The binder covers a mostly helical surface of a transcriptional regulator from Burkholderiaceae. Aromatic and aliphatic side chains lie here among polar and charged ones, with a short stretch of strand alongside. The target sequence may represent just one domain of the protein.

Target sequence: MRSLNTRYRGFRLVASARADCDGLHAASVIIRKHGHPARSFNDLDLFHDDFDALQYATTWGRIWIEANVRSPALSQAASDR

The binder is a nanobody (VHH) of 118 residues, numbered sequentially along the chain rather than by an antibody scheme.

Starting design: QVQLVESGGGLVQAGGSLRLSCVVSGSAFNIIPMGWYRQAPGKQRELVAAIFSNGGTMYVDSVKGRFTISKDNAKKTVYLQMNSLKPEDTADYFCNLGRFGEYGEEVWGQGTQVTVSS

In silico complex, binder last:
Amino acid sequence: MRSLNTRYRGFRLVASARADCDGLHAASVIIRKHGHPARSFNDLDLFHDDFDALQYATTWGRIWIEANVRSPALSQAASDR
Amino acid sequence: QVQLVESGGGLVQAGGSLRLSCVVSGSAFNIIPMGWYRQAPGKQRELVAAIFSNGGTMYVDSVKGRFTISKDNAKKTVYLQMNSLKPEDTADYFCNLGRFGEYGEEVWGQGTQVTVSS
């Protein structure tokens, strides 16, 4: 099993690629931030190349953060005060 | 080389609907996440919706229940159906091919303007 660690918007993303019996790679991601419960998303999709699985899982995790975690800079833009 | 061309923007009254299209030229359409983002004047570009390789979708809270992202793999096209439009939906809408990190070459379209009048 191969993994890739990245950071995005204060979160740590741990992407992983798990080989199955057919030689495909299952993409998974763990999304972590200090003081918050870890989120684990497994079997996101299957890929022929473990590199593609890791890139997909990383991108998936970044989009999840964008969709579910409000950016402080956007919510408090100086245009309000 | 990959190119993205958005269309379908325009002026619409509040409560109305628009359908945005993003045509992708090049390969890899089926296996890469696609997203719609928007940018209002003076604000940062923000996610609106994303669609993934397995057909899964994500939406920001402000558009859930009103917007639907979909794709047609044969036409290499991603759609954003926008219903019950509000003036706060006014923005430039951008299609994005979600390859991040080591590529450094995230691919964006030119944008299509949506203006919602009350």

All structures and changes in binding described here come from computer prediction, not from experiment. Mutations are always in the binder, and each variant is built on and compared with the running best, initially the starting design.

## Variant 1: S53T/N54T/Y103F

In CDR2, S53 hydrogen-bonds to the target's D45 and Y56, and N54 to the backbone of target L44. Y103 in CDR3 lies against target F51 and Q55. With all three mutated, predicted affinity is much lower.

T53 keeps hydrogen bonds to target D45 and Y56 but loses the packing and backbone bond to Y56. T54 only grazes target L44, and F103 has no lasting contact. These conservative swaps seem to loosen both loops, though their shares cannot be separated.

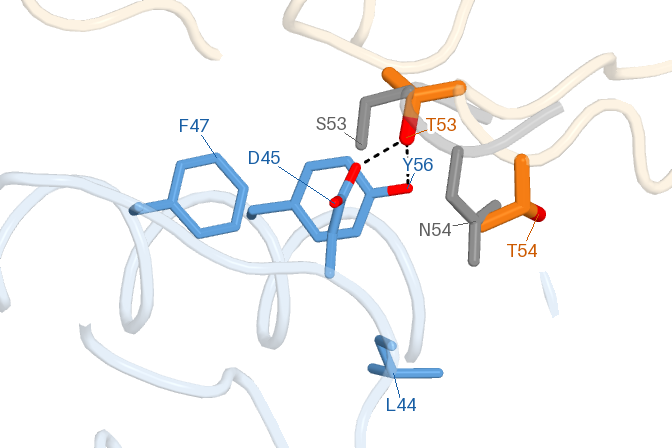
S53T and N54T near target L44, D45, F47 and Y56, with old side chains gray, new ones orange and target residues blue. Throughout, dashed lines are the polar contacts of just the one model drawn; the text follows the consensus of the predictions, so the two can differ.

## Variant 2: N54S/G101L

N54 bonds to the target's L44 backbone, while G101 in CDR3 just brushes target R62. The pair is predicted to destabilize the complex severely.

Neither new side chain makes more than glancing contact. The binder's V60 and F100 gain some packing, but its P33 leaves target Y56 and its framework Y37 loses its hydrogen bond and packing with target E66. The cost may be spread across the interface.

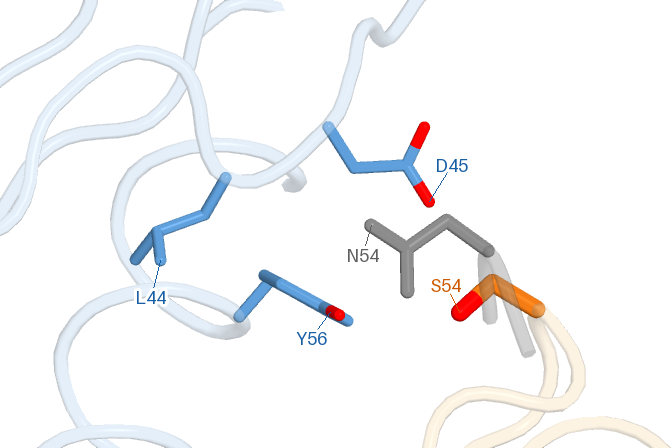
N54S beside target L44, D45 and Y56.

## Variant 3: F52L

The ring of F52 in CDR2 rests on the target's W60 and I63. Predicted affinity falls sharply with leucine.

The model cannot place this variant reliably, so there are no new contacts to read. In this background, the smaller side chain may cover the hydrophobic patch too poorly to hold the binder in position.

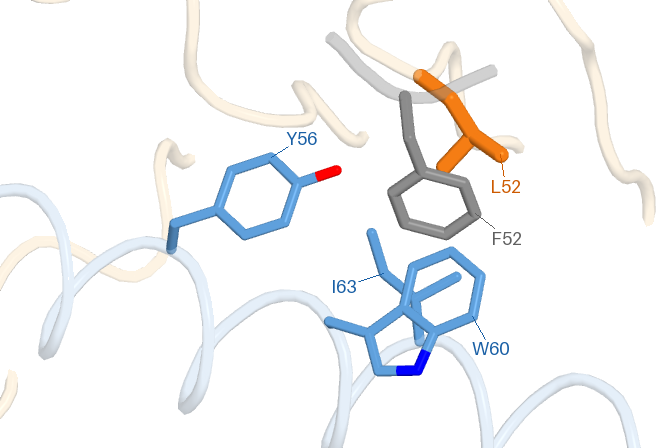
F52L with target Y56, W60 and I63.

## Variant 4: F52Y

The same ring, against target W60 and I63, now gains a hydroxyl. This is predicted to destabilize the complex greatly.

No dependable binding arrangement emerges. A hydroxyl needs both room and a polar partner, and this greasy site may not readily offer them.

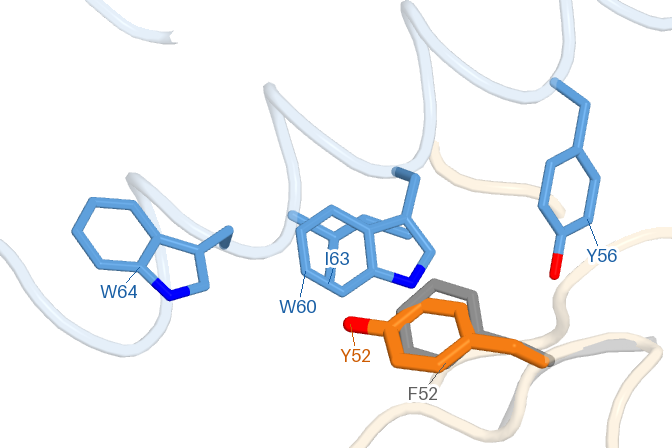
F52Y superimposed on the earlier design's pose, with target Y56, W60, I63 and W64.

## Variant 5: P33A/N54G

P33 in CDR1 sits against the target's Y56 and T59, and N54 holds its bond to the target's L44 backbone. Predicted affinity is higher, and this variant becomes the running best.

Both smaller residues make only light contact, and the binder shifts. Its I32 now packs on target Q55, Y56 and T59, its F52 extends to Y56 and T59, and its F100 lies against F47, D52 and Y56. Binder S53 gives up its hydrogen bonds, and M58 leaves target A67. Trimming the loops plausibly permits a better nonpolar fit, but neither mutation can be credited alone.

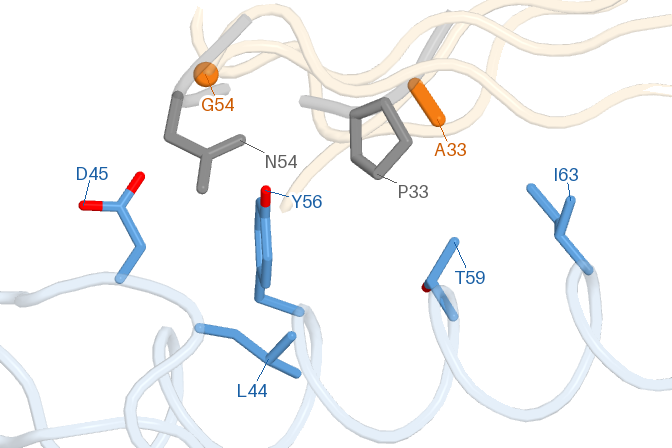
P33A and N54G with target L44, D45, Y56, T59 and I63.

## Variant 6: F52H

F52 now contacts the target's Y56, T59, W60 and I63. Histidine brings a steep drop in predicted affinity.

The variant's placement is uncertain. Histidine keeps a flat ring, but its polar nitrogens are probably ill suited to burial in this largely hydrophobic patch.

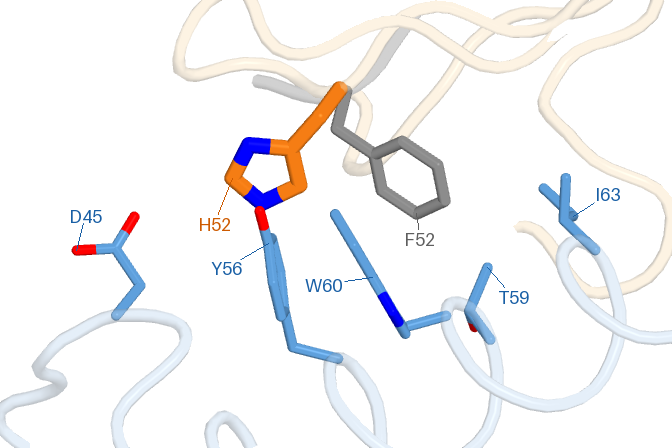
F52H overlaid on the earlier design's pose, near target Y56, T59, W60 and I63.

## Variant 7: F52L/F100K/G101Y

F52 occupies the patch around target W60, F100 packs on target F47, D52 and Y56, and G101 skims target Q55. Together the mutations are predicted to destabilize the complex heavily.

L52 retains target Y56, W60 and I63. K100 forms a salt bridge with target D52, while Y101 hydrogen-bonds to that aspartate and packs on target F51. These attractive-looking contacts may not repay the aromatic packing lost at binder position 100.

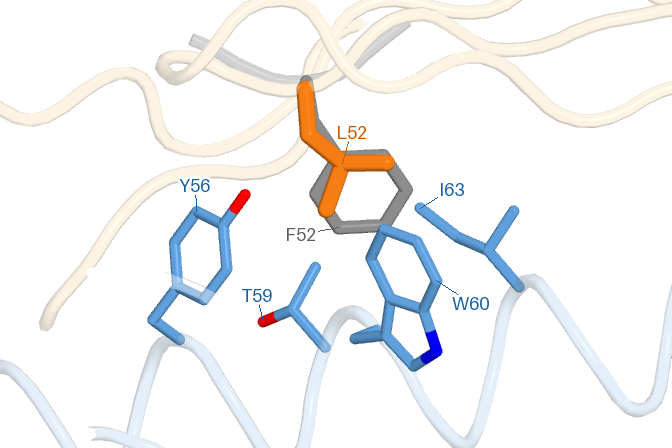
F52L among target Y56, T59, W60 and I63.

## Variant 8: F52L

Leucine alone replaces F52, which touches target Y56, T59, W60 and I63, this time in the P33A/N54G background. Predicted affinity is essentially unchanged, and variant 5 remains the running best.

L52 keeps all those neighbors except T59. The binder shifts, its F100 picking up target Y8 and R62 as its Y37 lets go of target E66. The contrast with variant 3 shows that a mutation's effect depends on its background. It also suggests that variant 7's loss involves the CDR3 mutations.

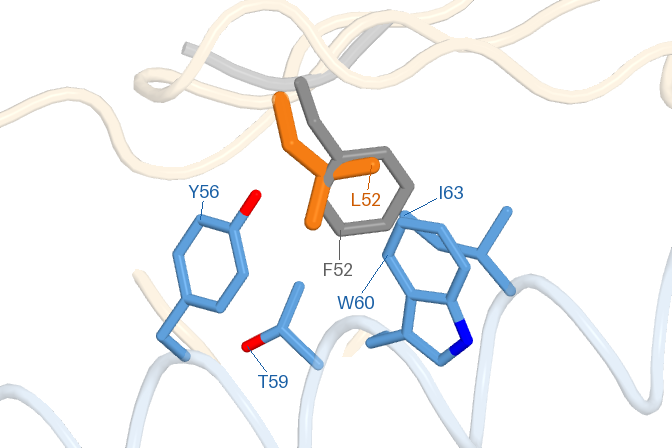
F52L and the surrounding target Y56, T59, W60 and I63.

## Variant 9: S53D/Y59H/Y103V

The binder's S53, Y59 and Y103 lightly touch the target's Y56, A67 and Q55, respectively. Predicted affinity is far lower for the triple mutant.

The binder moves, and none of the new residues keeps a stable contact. Losing such faint interactions hardly explains so large an effect, and the cause remains unclear.

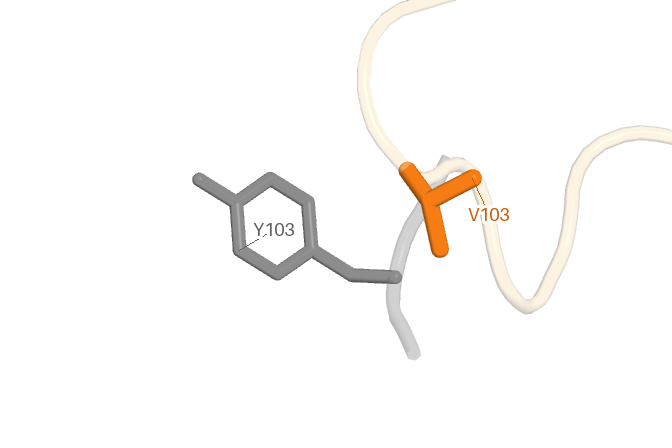
Y103V, with the old binder overlaid on the new pose and no target residue near enough to draw.

## Variant 10: I32T/F100Y

I32 rests on target Q55, Y56 and T59, and F100 on target F47, D52 and Y56. These mutations are predicted to destabilize the complex.

T32 no longer reaches target Q55, and Y100 lies against target T59 and I63 instead of the phenylalanine's partners. Each mutation adds a hydroxyl to a nonpolar contact, and either could be responsible.

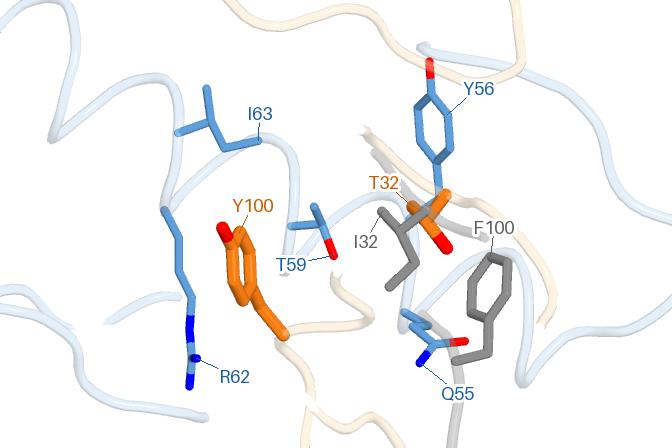
I32T and F100Y, with the old binder overlaid on the new pose, near target Q55, Y56, T59, R62 and I63.

## Variant 11: M58E

M58 in CDR2 lies across the target's W60, I63 and W64. With glutamate there, predicted affinity is much lower.

E58 keeps target I63 and hydrogen-bonds to target N68, but leaves both tryptophans. The binder's V60 also loses target A67. A carboxylate is costly to strip of water, so it is probably a poor cover for this hydrophobic surface.

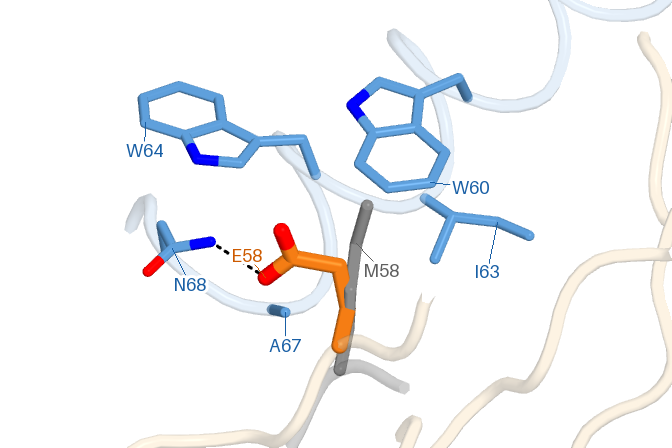
M58E with target W60, I63, W64, A67 and N68.

## Variant 12: A50R/F100Y

The small A50 in CDR2 meets target I63, while F100 packs on target F47, D52 and Y56. The combination is predicted to be strongly destabilizing.

The model finds no convincing way to seat the binder. A long, charged arginine may not fit where a methyl group meets isoleucine, although F100Y could also contribute.

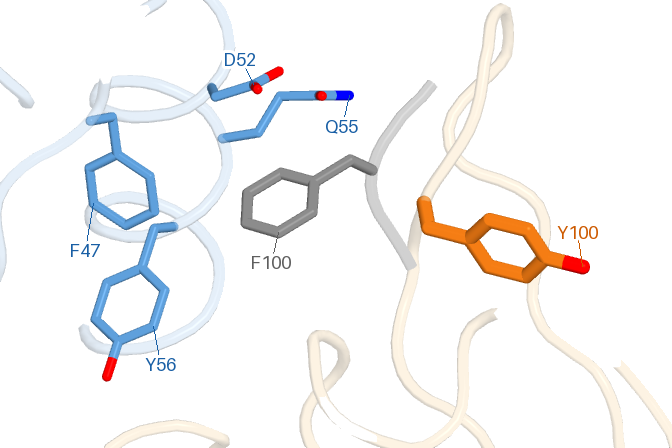
F100Y superimposed on the earlier design's pose, with target F47, D52, Q55 and Y56.

## Variant 13: I32T/F52W/G101L

I32 and F52 share target Y56 and T59, with F52 also covering W60 and I63, and G101 lies at the edge of target Q55. Predicted affinity drops a long way.

No trustworthy contacts can be read. Tryptophan may be too bulky for the site, but the other two mutations have each appeared in unfavorable variants as well.

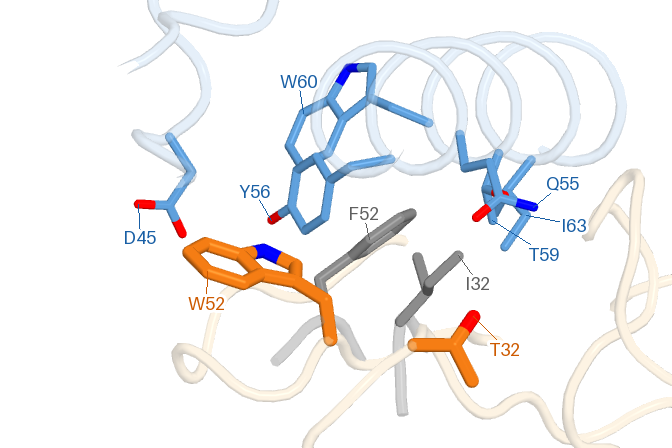
F52W and I32T overlaid on the earlier design's pose, near target Q55, Y56, T59, W60 and I63.

## Variant 14: G104P

G104 in CDR3 has no persistent contact with the target. Proline is predicted to stabilize the complex, so the running best now carries P33A/N54G/G104P.

P104 only brushes target Q55, and the binder's F100 adds packing on the same residue. Proline restricts the backbone, so it may help by holding CDR3 in a shape that suits the target.

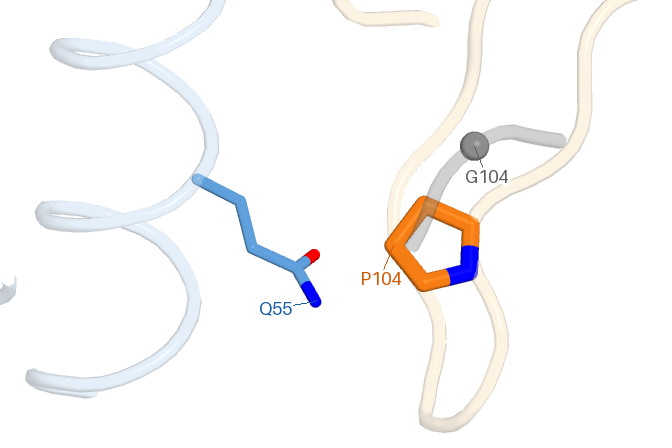
G104P beside target Q55, with the old binder overlaid on the new pose.

## Variant 15: G56Q/M58L/G98V

The binder's G56 in CDR2 and G98 in CDR3 make no regular contact, while M58 covers target W60, I63 and W64. Predicted affinity rises, and all three mutations join the running best.

Q56 hydrogen-bonds to the target's L44 backbone and packs on target W60. L58 keeps methionine's partners, V98 meets target T59, and the binder's framework L47 gains target I63. Filling unused space while preserving the hydrophobic cover is a likely explanation, though no mutation is tested alone.

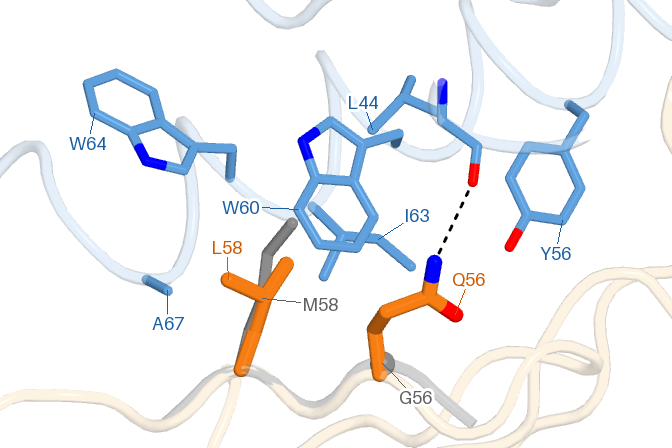
G56Q and M58L with target L44, Y56, W60, I63 and W64.

## Variant 16: I32N/V98T

I32 contacts target Q55, Y56 and T59, and V98 also leans on T59. The polar replacements give lower predicted affinity.

N32 hydrogen-bonds to target T59 but loses Q55, and T98 has no consistent contact. The binder's F100 and P104 also come away from target Q55. Threonine is nearly valine's shape, which hints that nonpolar character matters here, but I32N may account for some or all of the loss.

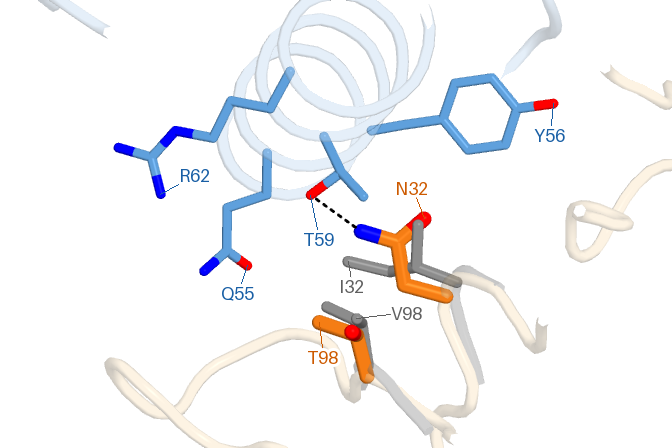
I32N and V98T near target Q55, Y56, T59 and R62.

## Variant 17: E102L/E106M

In CDR3, E102 grazes the target's F51 and Q55, and E106 its R62. Predicted affinity stays about level, so neither mutation is carried forward.

L102 is as marginal as the glutamate, and M106 makes no sustained contact. Hydrophobic residues apparently add little where they cannot settle against the target.

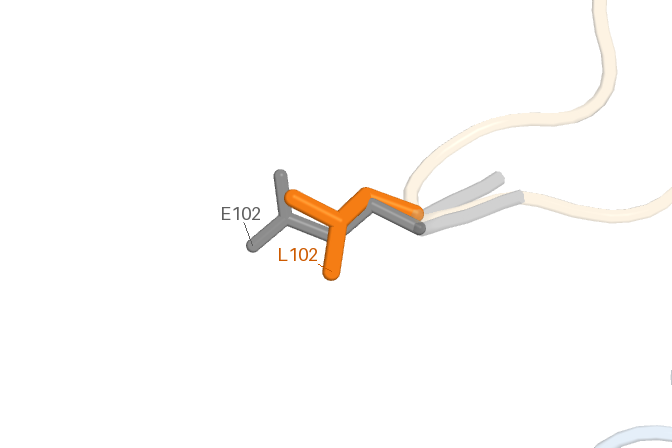
E102L, with no target residue close enough to draw.

## Variant 18: F52Y/G101D/E106Y

F52 packs on target Y56, T59, W60 and I63, the backbone of G101 now hydrogen-bonds to target Q55, and E106 skims target R62. The set is predicted to destabilize the complex severely.

Y52 bonds to the target's W60 backbone but loses Y56 and T59. D101 makes no steady contact, and Y106 only a faint one. The binder's L58 leaves target W60, and its F100 trades target F47 and Y56 for F51. The damage is consistent with variant 4, though G101D may share responsibility.

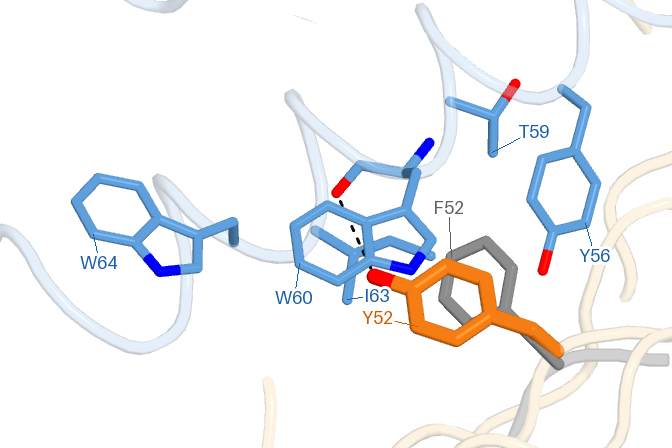
F52Y with target Y56, T59, W60, I63 and W64.

## What this target wants from a binder

The best design is variant 15, carrying P33A/N54G/G56Q/M58L/G98V/G104P. Its modelled interface is confident, and its predicted affinity is far higher than that of the starting design.

Final design: QVQLVESGGGLVQAGGSLRLSCVVSGSAFNIIAMGWYRQAPGKQRELVAAIFSGGQTLYVDSVKGRFTISKDNAKKTVYLQMNSLKPEDTADYFCNLVRFGEYPEEVWGQGTQVTVSS

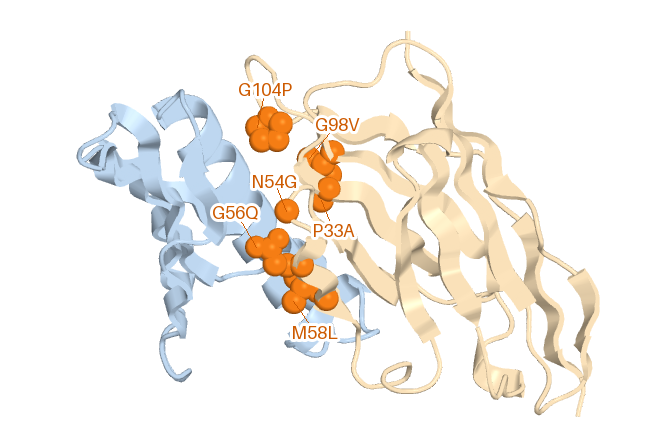
The final complex, with the target pale blue, the binder pale orange and side chains that differ from the start as orange spheres.

The predictions favor a close nonpolar cover over the target's helical face. Binder F52 lies on target Y56, T59, W60 and I63, and phenylalanine is the safest choice there, with leucine tolerated in only one background. Binder position 58 suits leucine or methionine over target W60, I63 and W64, beside a small A50 on target I63. Nonpolar I32 and V98 meet target T59, while F100 reaches target F47, D52, Q55 and Y56.

Around this core, the favored design has small residues at binder positions 33 and 54 and proline at 104. Hydrogen bonds run from binder Q56 to the target's L44 backbone, from the G101 backbone to target Q55, and from Y37 to target E66. The framework's L47 and V60 add packing around target A67, though these and Y37 are never mutated.

The predictions argue against polar rings at binder position 52 and glutamate at 58. On less direct evidence, they also disfavor polar or charged residues at 32, 50, 98 and 100, and replacing G101. On this surface, a new hydrogen bond or salt bridge is not expected to make up for lost hydrophobic packing.